# Nanobody design against a Streptomyces acyl carrier protein

Target, acyl carrier protein from Streptomyces: MNGITEEVTEFLTAALRRPIGPDDDYFALGLADSLFALELVTFVEERFSFTVEVEDLDLDSFRTATRITEFVLRKTGSGRLTETHDQGA

Starting nanobody, numbered sequentially along the chain: EVKLVESGGGLVQPGGSLRLSCAASGFTLGDWFSGWYRQTPGKQRDLVADIANDGSTIYGDSVKGRFTISRDNTKNTVYLQMNSLKPEDTAVYYCARLGRGSGRLTLYWGQGTQVTVSS

Backbone model:
Amino acid sequence: MNGITEEVTEFLTAALRRPIGPDDDYFALGLADSLFALELVTFVEERFSFTVEVEDLDLDSFRTATRITEFVLRKTGSGRLTETHDQGA
Amino acid sequence: EVKLVESGGGLVQPGGSLRLSCAASGFTLGDWFSGWYRQTPGKQRDLVADIANDGSTIYGDSVKGRFTISRDNTKNTVYLQMNSLKPEDTAVYYCARLGRGSGRLTLYWGQGTQVTVSS
């Protein structure tokens, strides 16, 4: 479990007021509305110091903590998805 | 410059139906989520229904089975079909649309439309 996933699950658990595991799809569980979705993107932008662009808005990227972690790593790994030398970045 | 135009509210008897519409004015908003919230005097806005861009929906507990949210992307319009209306559904209904603005996710609100359910 990496630290990003742990931070995201802590946020989700607090915001949704129930335990949320890394692979729980809180959108399919009926837990997320427009207000929550805005709060989630705001958290991600502030916590990980990047801007979510309009072309990044993909529901699948945000429906679980694991998916958010993958998205964050993709956005913070480089201006390109240059993945092979990015271990530990 | 994005402007939401709500319509379809009004006075209806218990058991009746109404259909609310929320059209974006000017150009396509590119919603990630779109929904309806309602508010009575002295209370916070409560979720009525929300729909994501993949068609996933969420409903407030008190309206499940009676209300249906839908979206027509060609008209950039979100609808709320309200059936089996009860006096407890009386409120101002606000359209909320979460979408792409100038590269930043933005929540847009309509001005609200009154729904009154009374005999």

All structures and binding effects here were computed rather than measured, so experiments might show something different.

## Contacts across the three CDRs

Round 1 tried L105V in CDR3, and predicted binding was essentially unchanged. Valine reached the target's Val41 and Leu57 just as leucine had, suggesting that a shorter hydrophobic side chain was sufficient there. The starting nanobody remained the working design.

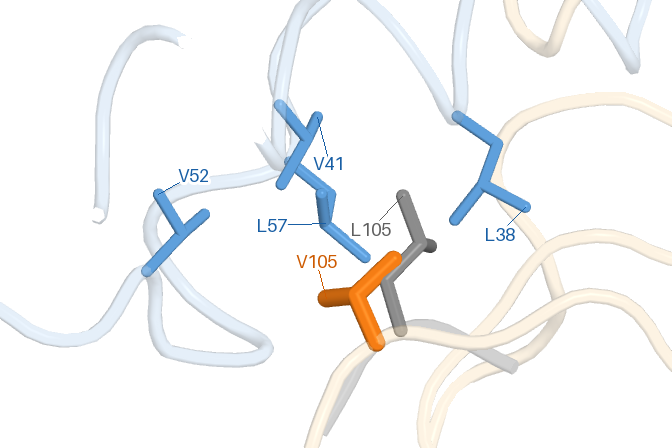
L105V, with the old side chain in gray, the new one in orange, and target Leu38, Val41, Val52 and Leu57 in blue. Throughout, dashed lines are the polar contacts of just the one model drawn; the text goes by what most predictions agree on, which may be fewer bonds.

Round 2 combined F33V, S34N, N53D and L107D, and the calculation strongly disfavored the set. The variant could not be placed reliably on the target. Binder Phe33 had lain against target Phe27, Ser34, Ala37 and Leu59, and binder Leu107 against target Leu35 and Leu38. Shrinking the former and charging the latter may have spoiled this packing, though no single mutation could be blamed.

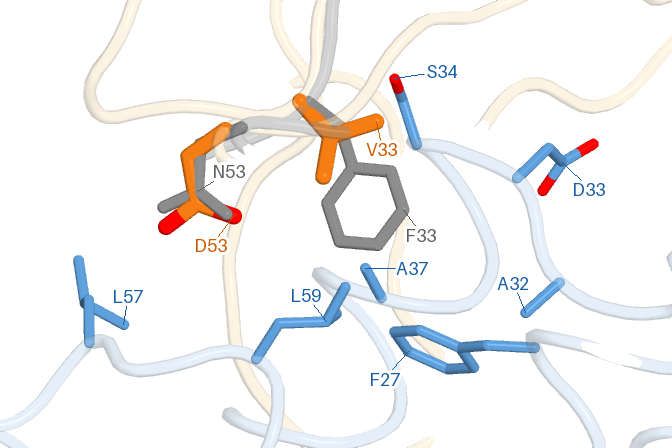
F33V and N53D, laid onto the earlier pose near target Phe27, Ser34, Leu57 and Leu59.

In round 3, W32N, F33L, I58N and G103E together greatly reduced predicted binding, leaving no dependable model of the complex. Binder Trp32 had covered a hydrophobic patch formed by target Ala37, Val41, Leu57, Leu59 and Phe62, while binder Ile58 had rested along target Gly30 to Asp33. Small, polar asparagines were probably poor substitutes for these nonpolar surfaces.

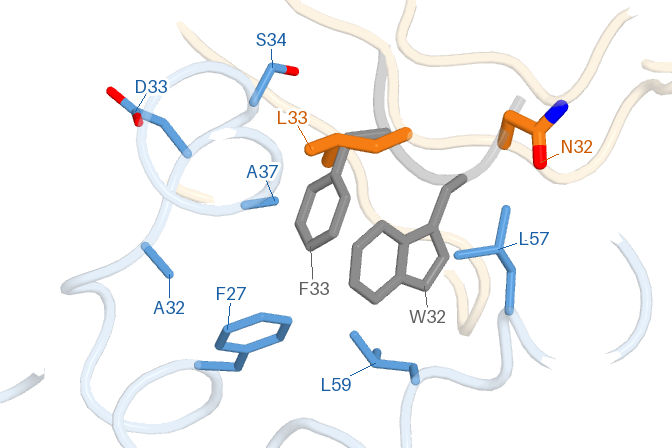
F33L and W32N, overlaid on the earlier pose beside target Phe27, Ala37, Leu57 and Leu59.

D54W, in round 4, was predicted to be harmless but brought no gain, and it was not kept. The CDR2 aspartate had touched target Leu59, and tryptophan reached target Phe27 as well. However, binder Phe33 lost contact with Leu59, and binder Tyr37 lost its hydrogen bond to target Asp33, so the gains and losses may have cancelled.

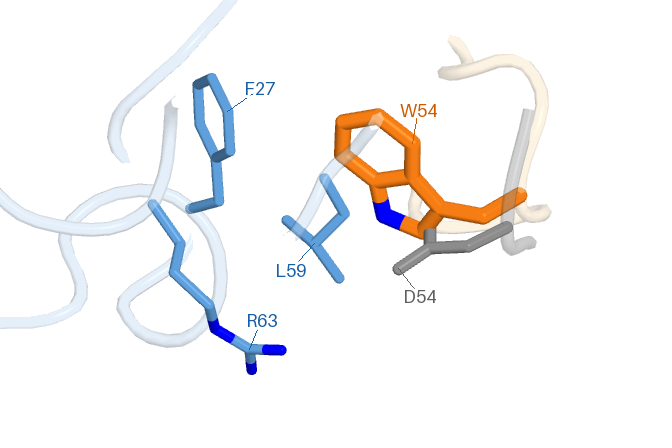
D54W with target Phe27, Leu59 and Arg63.

Round 5 introduced D50R, S56K, I58S and L107W, a set far inferior by the score. Its binding geometry was uncertain. Binder Asp50 had been hydrogen-bonded to the backbone and side chain of target Ser34, an arrangement that a long, positive arginine was unlikely to reproduce. Tryptophan at binder position 107 may also have crowded target Leu35 and Leu38.

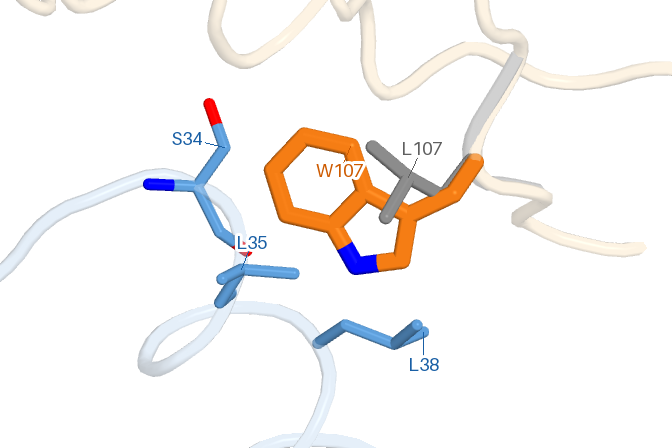
L107W, superimposed on the earlier pose next to target Ser34, Leu35 and Leu38.

With F33H, D50K, A52F and R100Y in round 6, predicted affinity decreased sharply, and no trustworthy bound arrangement emerged. The set made the binder's Phe33 ring more polar, reversed the charge facing target Ser34, and put aromatic rings at positions that had touched target Leu59 and Val54. Their effects could not be separated.

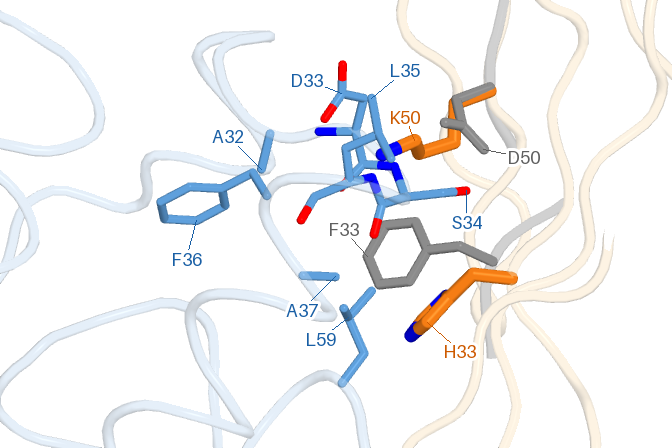
F33H and D50K, laid onto the earlier pose along target Ala32 to Ala37.

Round 7 made F33S, D54V, S56L and I58L, which together were predicted to be very harmful. The model could not settle on a placement. One reading was that extra hydrophobic side chains in CDR2, near target Leu59, could not make up for removing the binder's Phe33 ring from the middle of the interface.

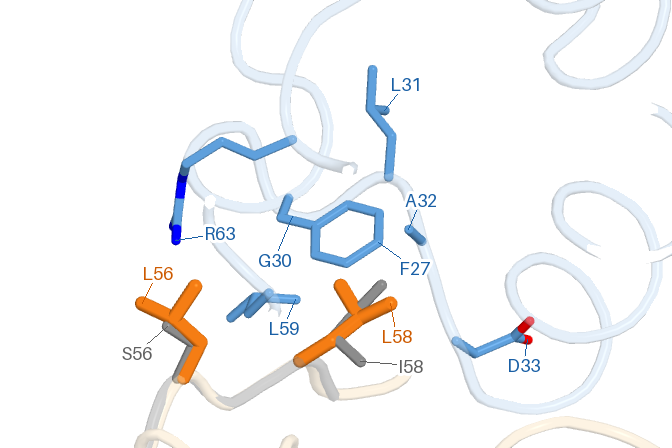
I58L and S56L, overlaid on the earlier pose near target Phe27, Gly30 to Asp33, and Leu59.

## CDR2 beside target Ala32 to Ser34

Round 8 tested D50L alone, still on the starting nanobody, and predicted binding was reduced. Leucine stayed against target Asp33, but its side chain could not form aspartate's hydrogen bonds to target Ser34. That loss apparently outweighed new interactions elsewhere, including a hydrogen bond from binder Tyr37 to the same serine.

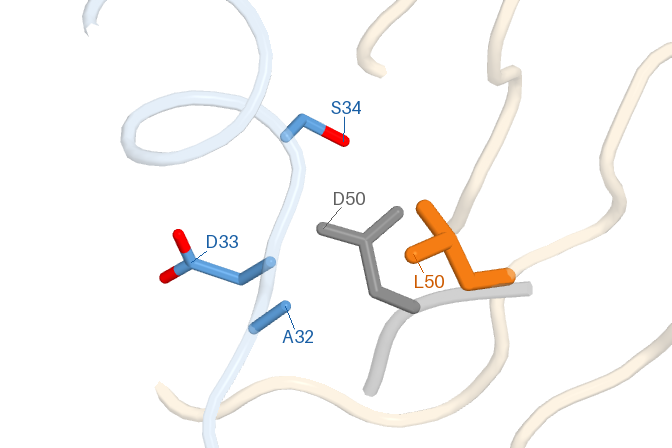
D50L with target Ala32, Asp33 and Ser34.

In round 9, A52K was favored by the calculation and entered the working design. Alanine had reached only target Leu59. Lysine kept that contact, extended to target Phe27 and formed a hydrogen bond with the backbone of target Ala32. Its long hydrocarbon stem and polar tip plausibly suited a spot where nonpolar side chains bordered exposed backbone.

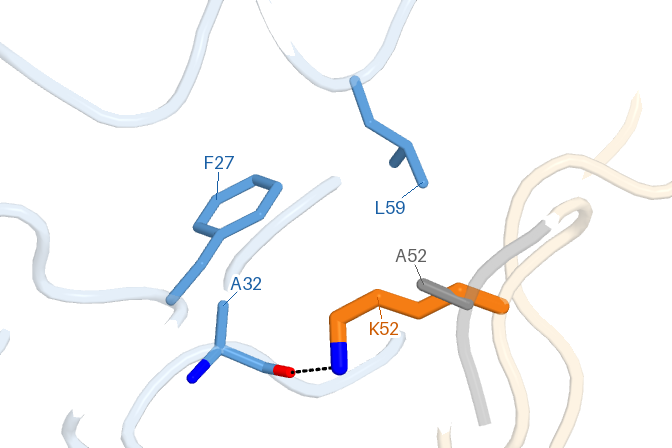
A52K with target Phe27, Ala32 and Leu59.

## CDR1 and CDR3 on the hydrophobic face

W32F, the CDR1 mutation of round 10, caused a large decrease in predicted affinity and was set aside. Phenylalanine retained contact with target Leu57 and Leu59 but no longer reached Ala37, Val41 or Phe62. It also lacked the ring NH with which tryptophan could bond to the Leu57 backbone. In this background, the smaller ring seemed to leave too much of the patch uncovered.

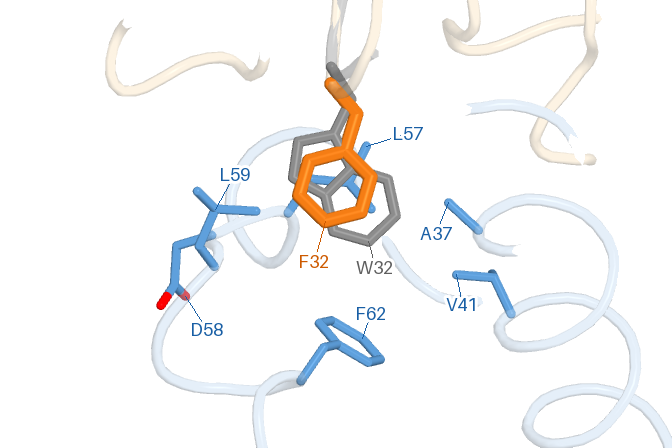
W32F among target Ala37, Val41, Leu57, Leu59 and Phe62.

Round 11 brought R100L in CDR3, which was predicted to be helpful and was carried forward. Arginine had touched target Val54 and hydrogen-bonded to the backbone of target Val52. Leucine gave up that bond but lay against both Val54 and Leu57, suggesting that a compact nonpolar side chain matched this surface better than a flexible, charged one.

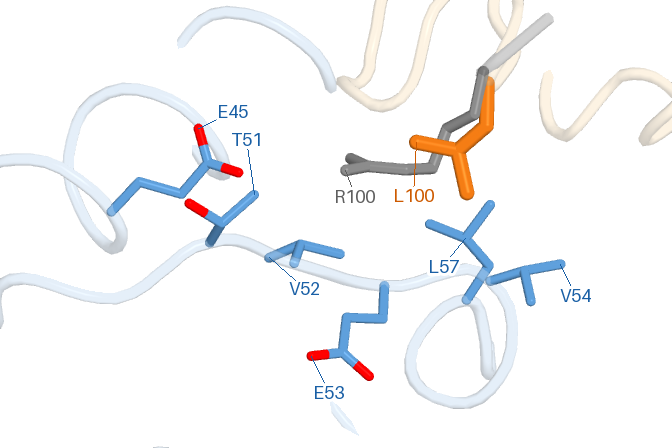
R100L with target Val52, Glu53, Val54 and Leu57.

The round 12 set of F33L, S34V, I58L and G103V was heavily disfavored by the calculation and yielded no reliable complex. Binder Ser34 and Gly103 had only grazed the target, whereas binder Phe33 had spanned target Phe27, Ala32 to Ser34, Ala37 and Leu59. Loss of that ring was a plausible cause, although it was never tested alone.

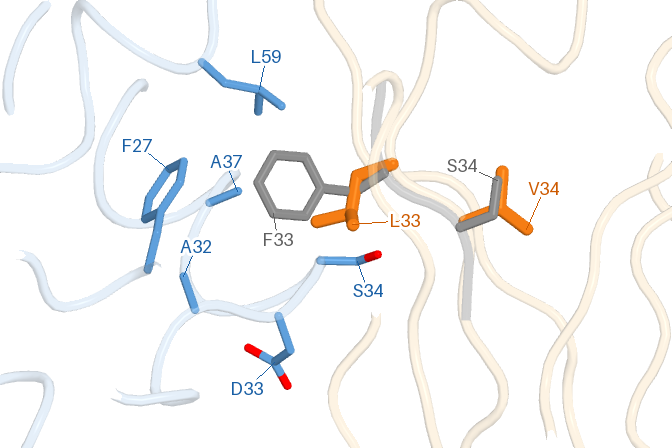
F33L and S34V, superimposed on the earlier pose beside target Phe27, Ser34, Ala37 and Leu59.

Round 13 combined W32F, S34T, K52A and L107M. The result was superior by the score and became the working design, retaining Leu100 while undoing round 9. Binder Phe32 met target Leu57, Asp58, Leu59 and Phe62, giving up tryptophan's contact with Val41. Binder Met107 touched target Ser34 and Leu35, where leucine had touched Leu35 and Leu38. The binder's Thr34 made no persistent contact, and its Ala52 only brushed target Leu59.

The contacts did not clearly explain the gain, and no mutation could take sole credit. Since W32F had been strongly disfavored alone, its effect probably depended on its surroundings, perhaps including binder Leu100, which now also covered target Leu57.

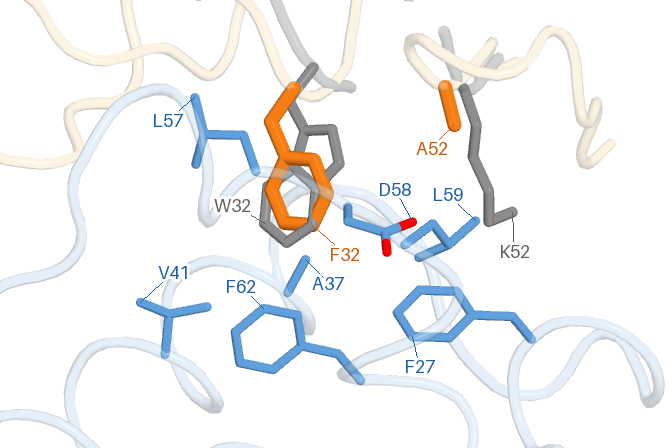
W32F and K52A with target Phe27, Val41, Leu57, Asp58, Leu59 and Phe62.

## CDR2 and CDR3 around target Ser34 and Leu57

In round 14, D50T greatly reduced predicted binding, and the variant had no well-defined position on the target. Aspartate had maintained its hydrogen bonds to target Ser34 despite sitting near the negative charge of target Asp33. Threonine would have relieved that repulsion, so this result and D50L suggested that the carboxylate's bonds were worth more than the charge penalty.

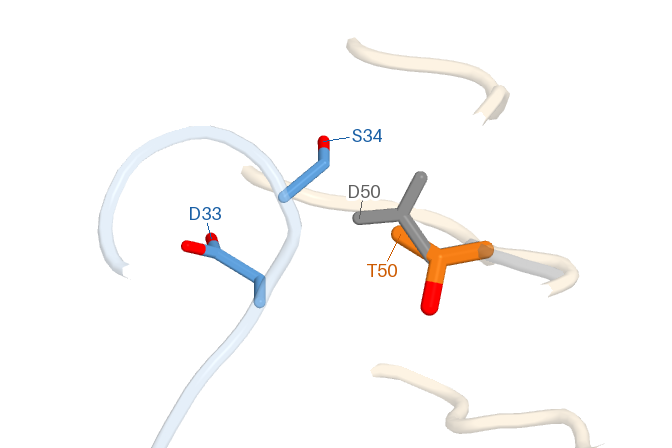
D50T, laid onto the earlier pose by target Asp33 and Ser34.

The calculation strongly disfavored N53V in round 15. The CDR2 asparagine had hydrogen-bonded to the backbone of target Leu57, whereas valine made no lasting contact. The bond between binder Ser56 and target Arg63 disappeared too, so Asn53 may have helped hold its whole loop in place.

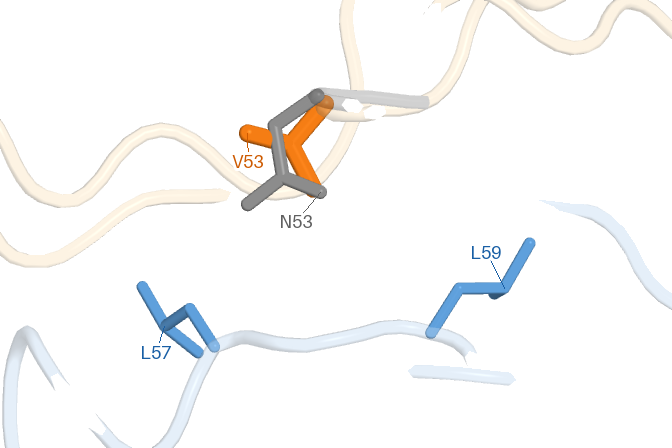
N53V with target Leu57 and Leu59.

Round 16 tried M107N in CDR3, which was predicted to be very harmful and left the bound structure uncertain. Methionine had rested against target Ser34 and Leu35, and the original leucine had also covered Leu35. A shorter, polar amide was presumably a poor partner for that hydrophobic side chain.

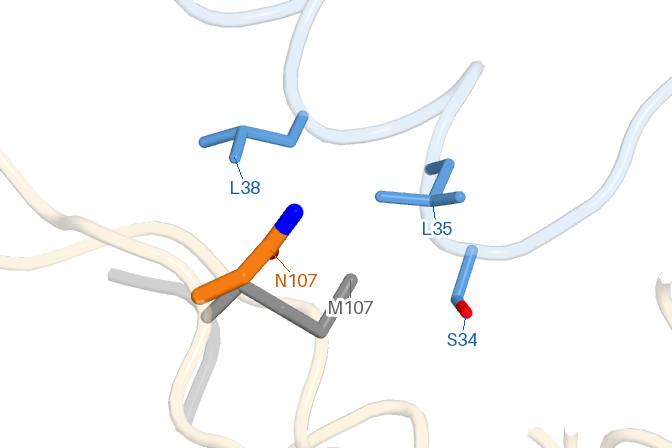
M107N, overlaid on the earlier pose near target Ser34, Leu35 and Leu38.

When round 17 restored the original arginine with L100R, predicted affinity decreased. Arginine formed a salt bridge with target Glu45 and a hydrogen bond to the target's Val52 backbone. It still touched target Val54 but lost leucine's contacts with Glu53 and Leu57. As in round 11, nonpolar packing seemed to count for more, perhaps because charged groups must give up favorable interactions with water in order to pair.

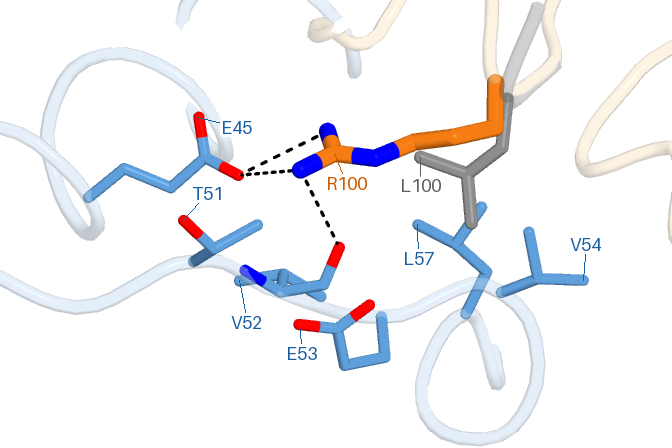
L100R with target Glu45, Val52, Val54 and Leu57.

L100F, in round 18, was inferior by the score. Phenylalanine kept leucine's contacts with target Glu53, Val54 and Leu57 and added Val52, so the contacts alone did not account for the drop. A rigid, flat ring may have fitted less comfortably than a branched chain.

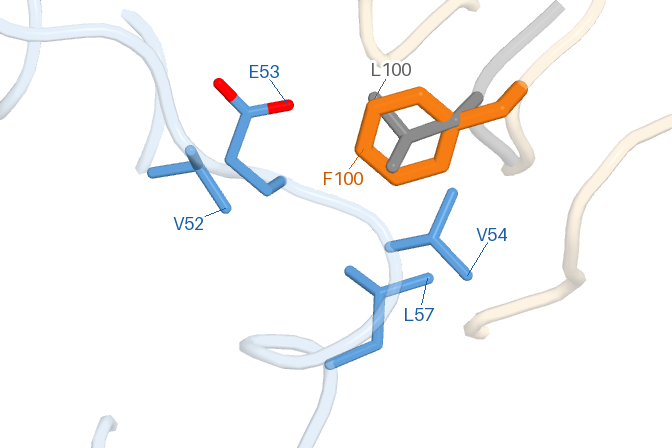
L100F with target Val52, Glu53, Val54 and Leu57.

Round 19 introduced N53F, and predicted binding was sharply reduced. The ring leaned on target Leu59, but asparagine's hydrogen bond to the target's Leu57 backbone was gone, as was the link from binder Ser56 to target Arg63. Valine had lost the same bonds, supporting the inference that hydrophobic bulk could not replace this polar anchor.

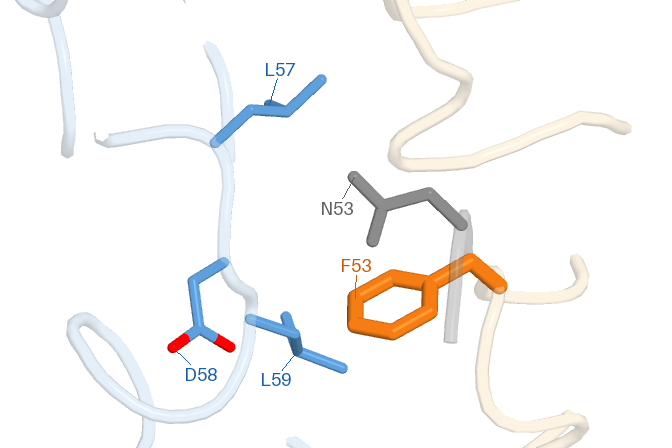
N53F with target Leu57, Asp58 and Leu59.

## The whole interface

The best design overall came from round 13. It carried W32F, S34T, R100L and L107M, and was far superior to the starting nanobody by the score, with a confidently predicted interface.

Final sequence: EVKLVESGGGLVQPGGSLRLSCAASGFTLGDFFTGWYRQTPGKQRDLVADIANDGSTIYGDSVKGRFTISRDNTKNTVYLQMNSLKPEDTAVYYCARLGLGSGRLTMYWGQGTQVTVSS

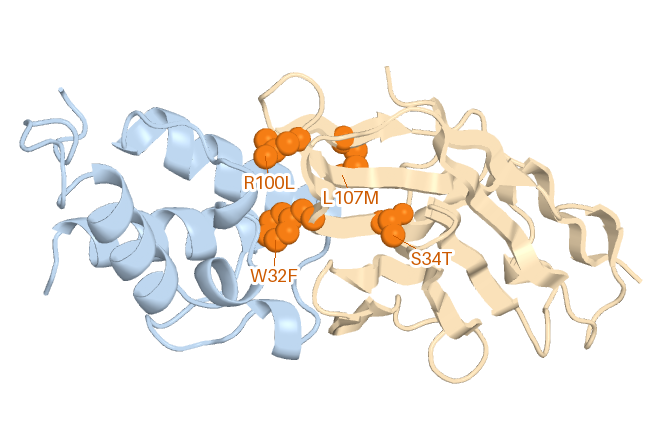
The final complex, with the target in pale blue, the binder in pale orange, and side chains that differ from the start as orange spheres.

Against this target, the predictions favored broad hydrophobic coverage secured by a few specific hydrogen bonds. In CDR1, that meant an aromatic residue at position 32 over target Leu57, Leu59 and Phe62, with the choice of tryptophan or phenylalanine depending on context. It also meant keeping binder Phe33 against target Phe27 and Ala37, although that evidence came only from combined mutations. In CDR3, the predictions favored leucine at position 100 against target Val54 and Leu57, and methionine or leucine at 107 against target Leu35. The preferred polar anchors were in CDR2: Asp50 for target Ser34, and Asn53 for the backbone of target Leu57.

The calculation disfavored replacing either anchor, placing a short polar side chain at binder position 107, or using arginine or phenylalanine at 100, even when the substitute added a salt bridge or touched more of the target.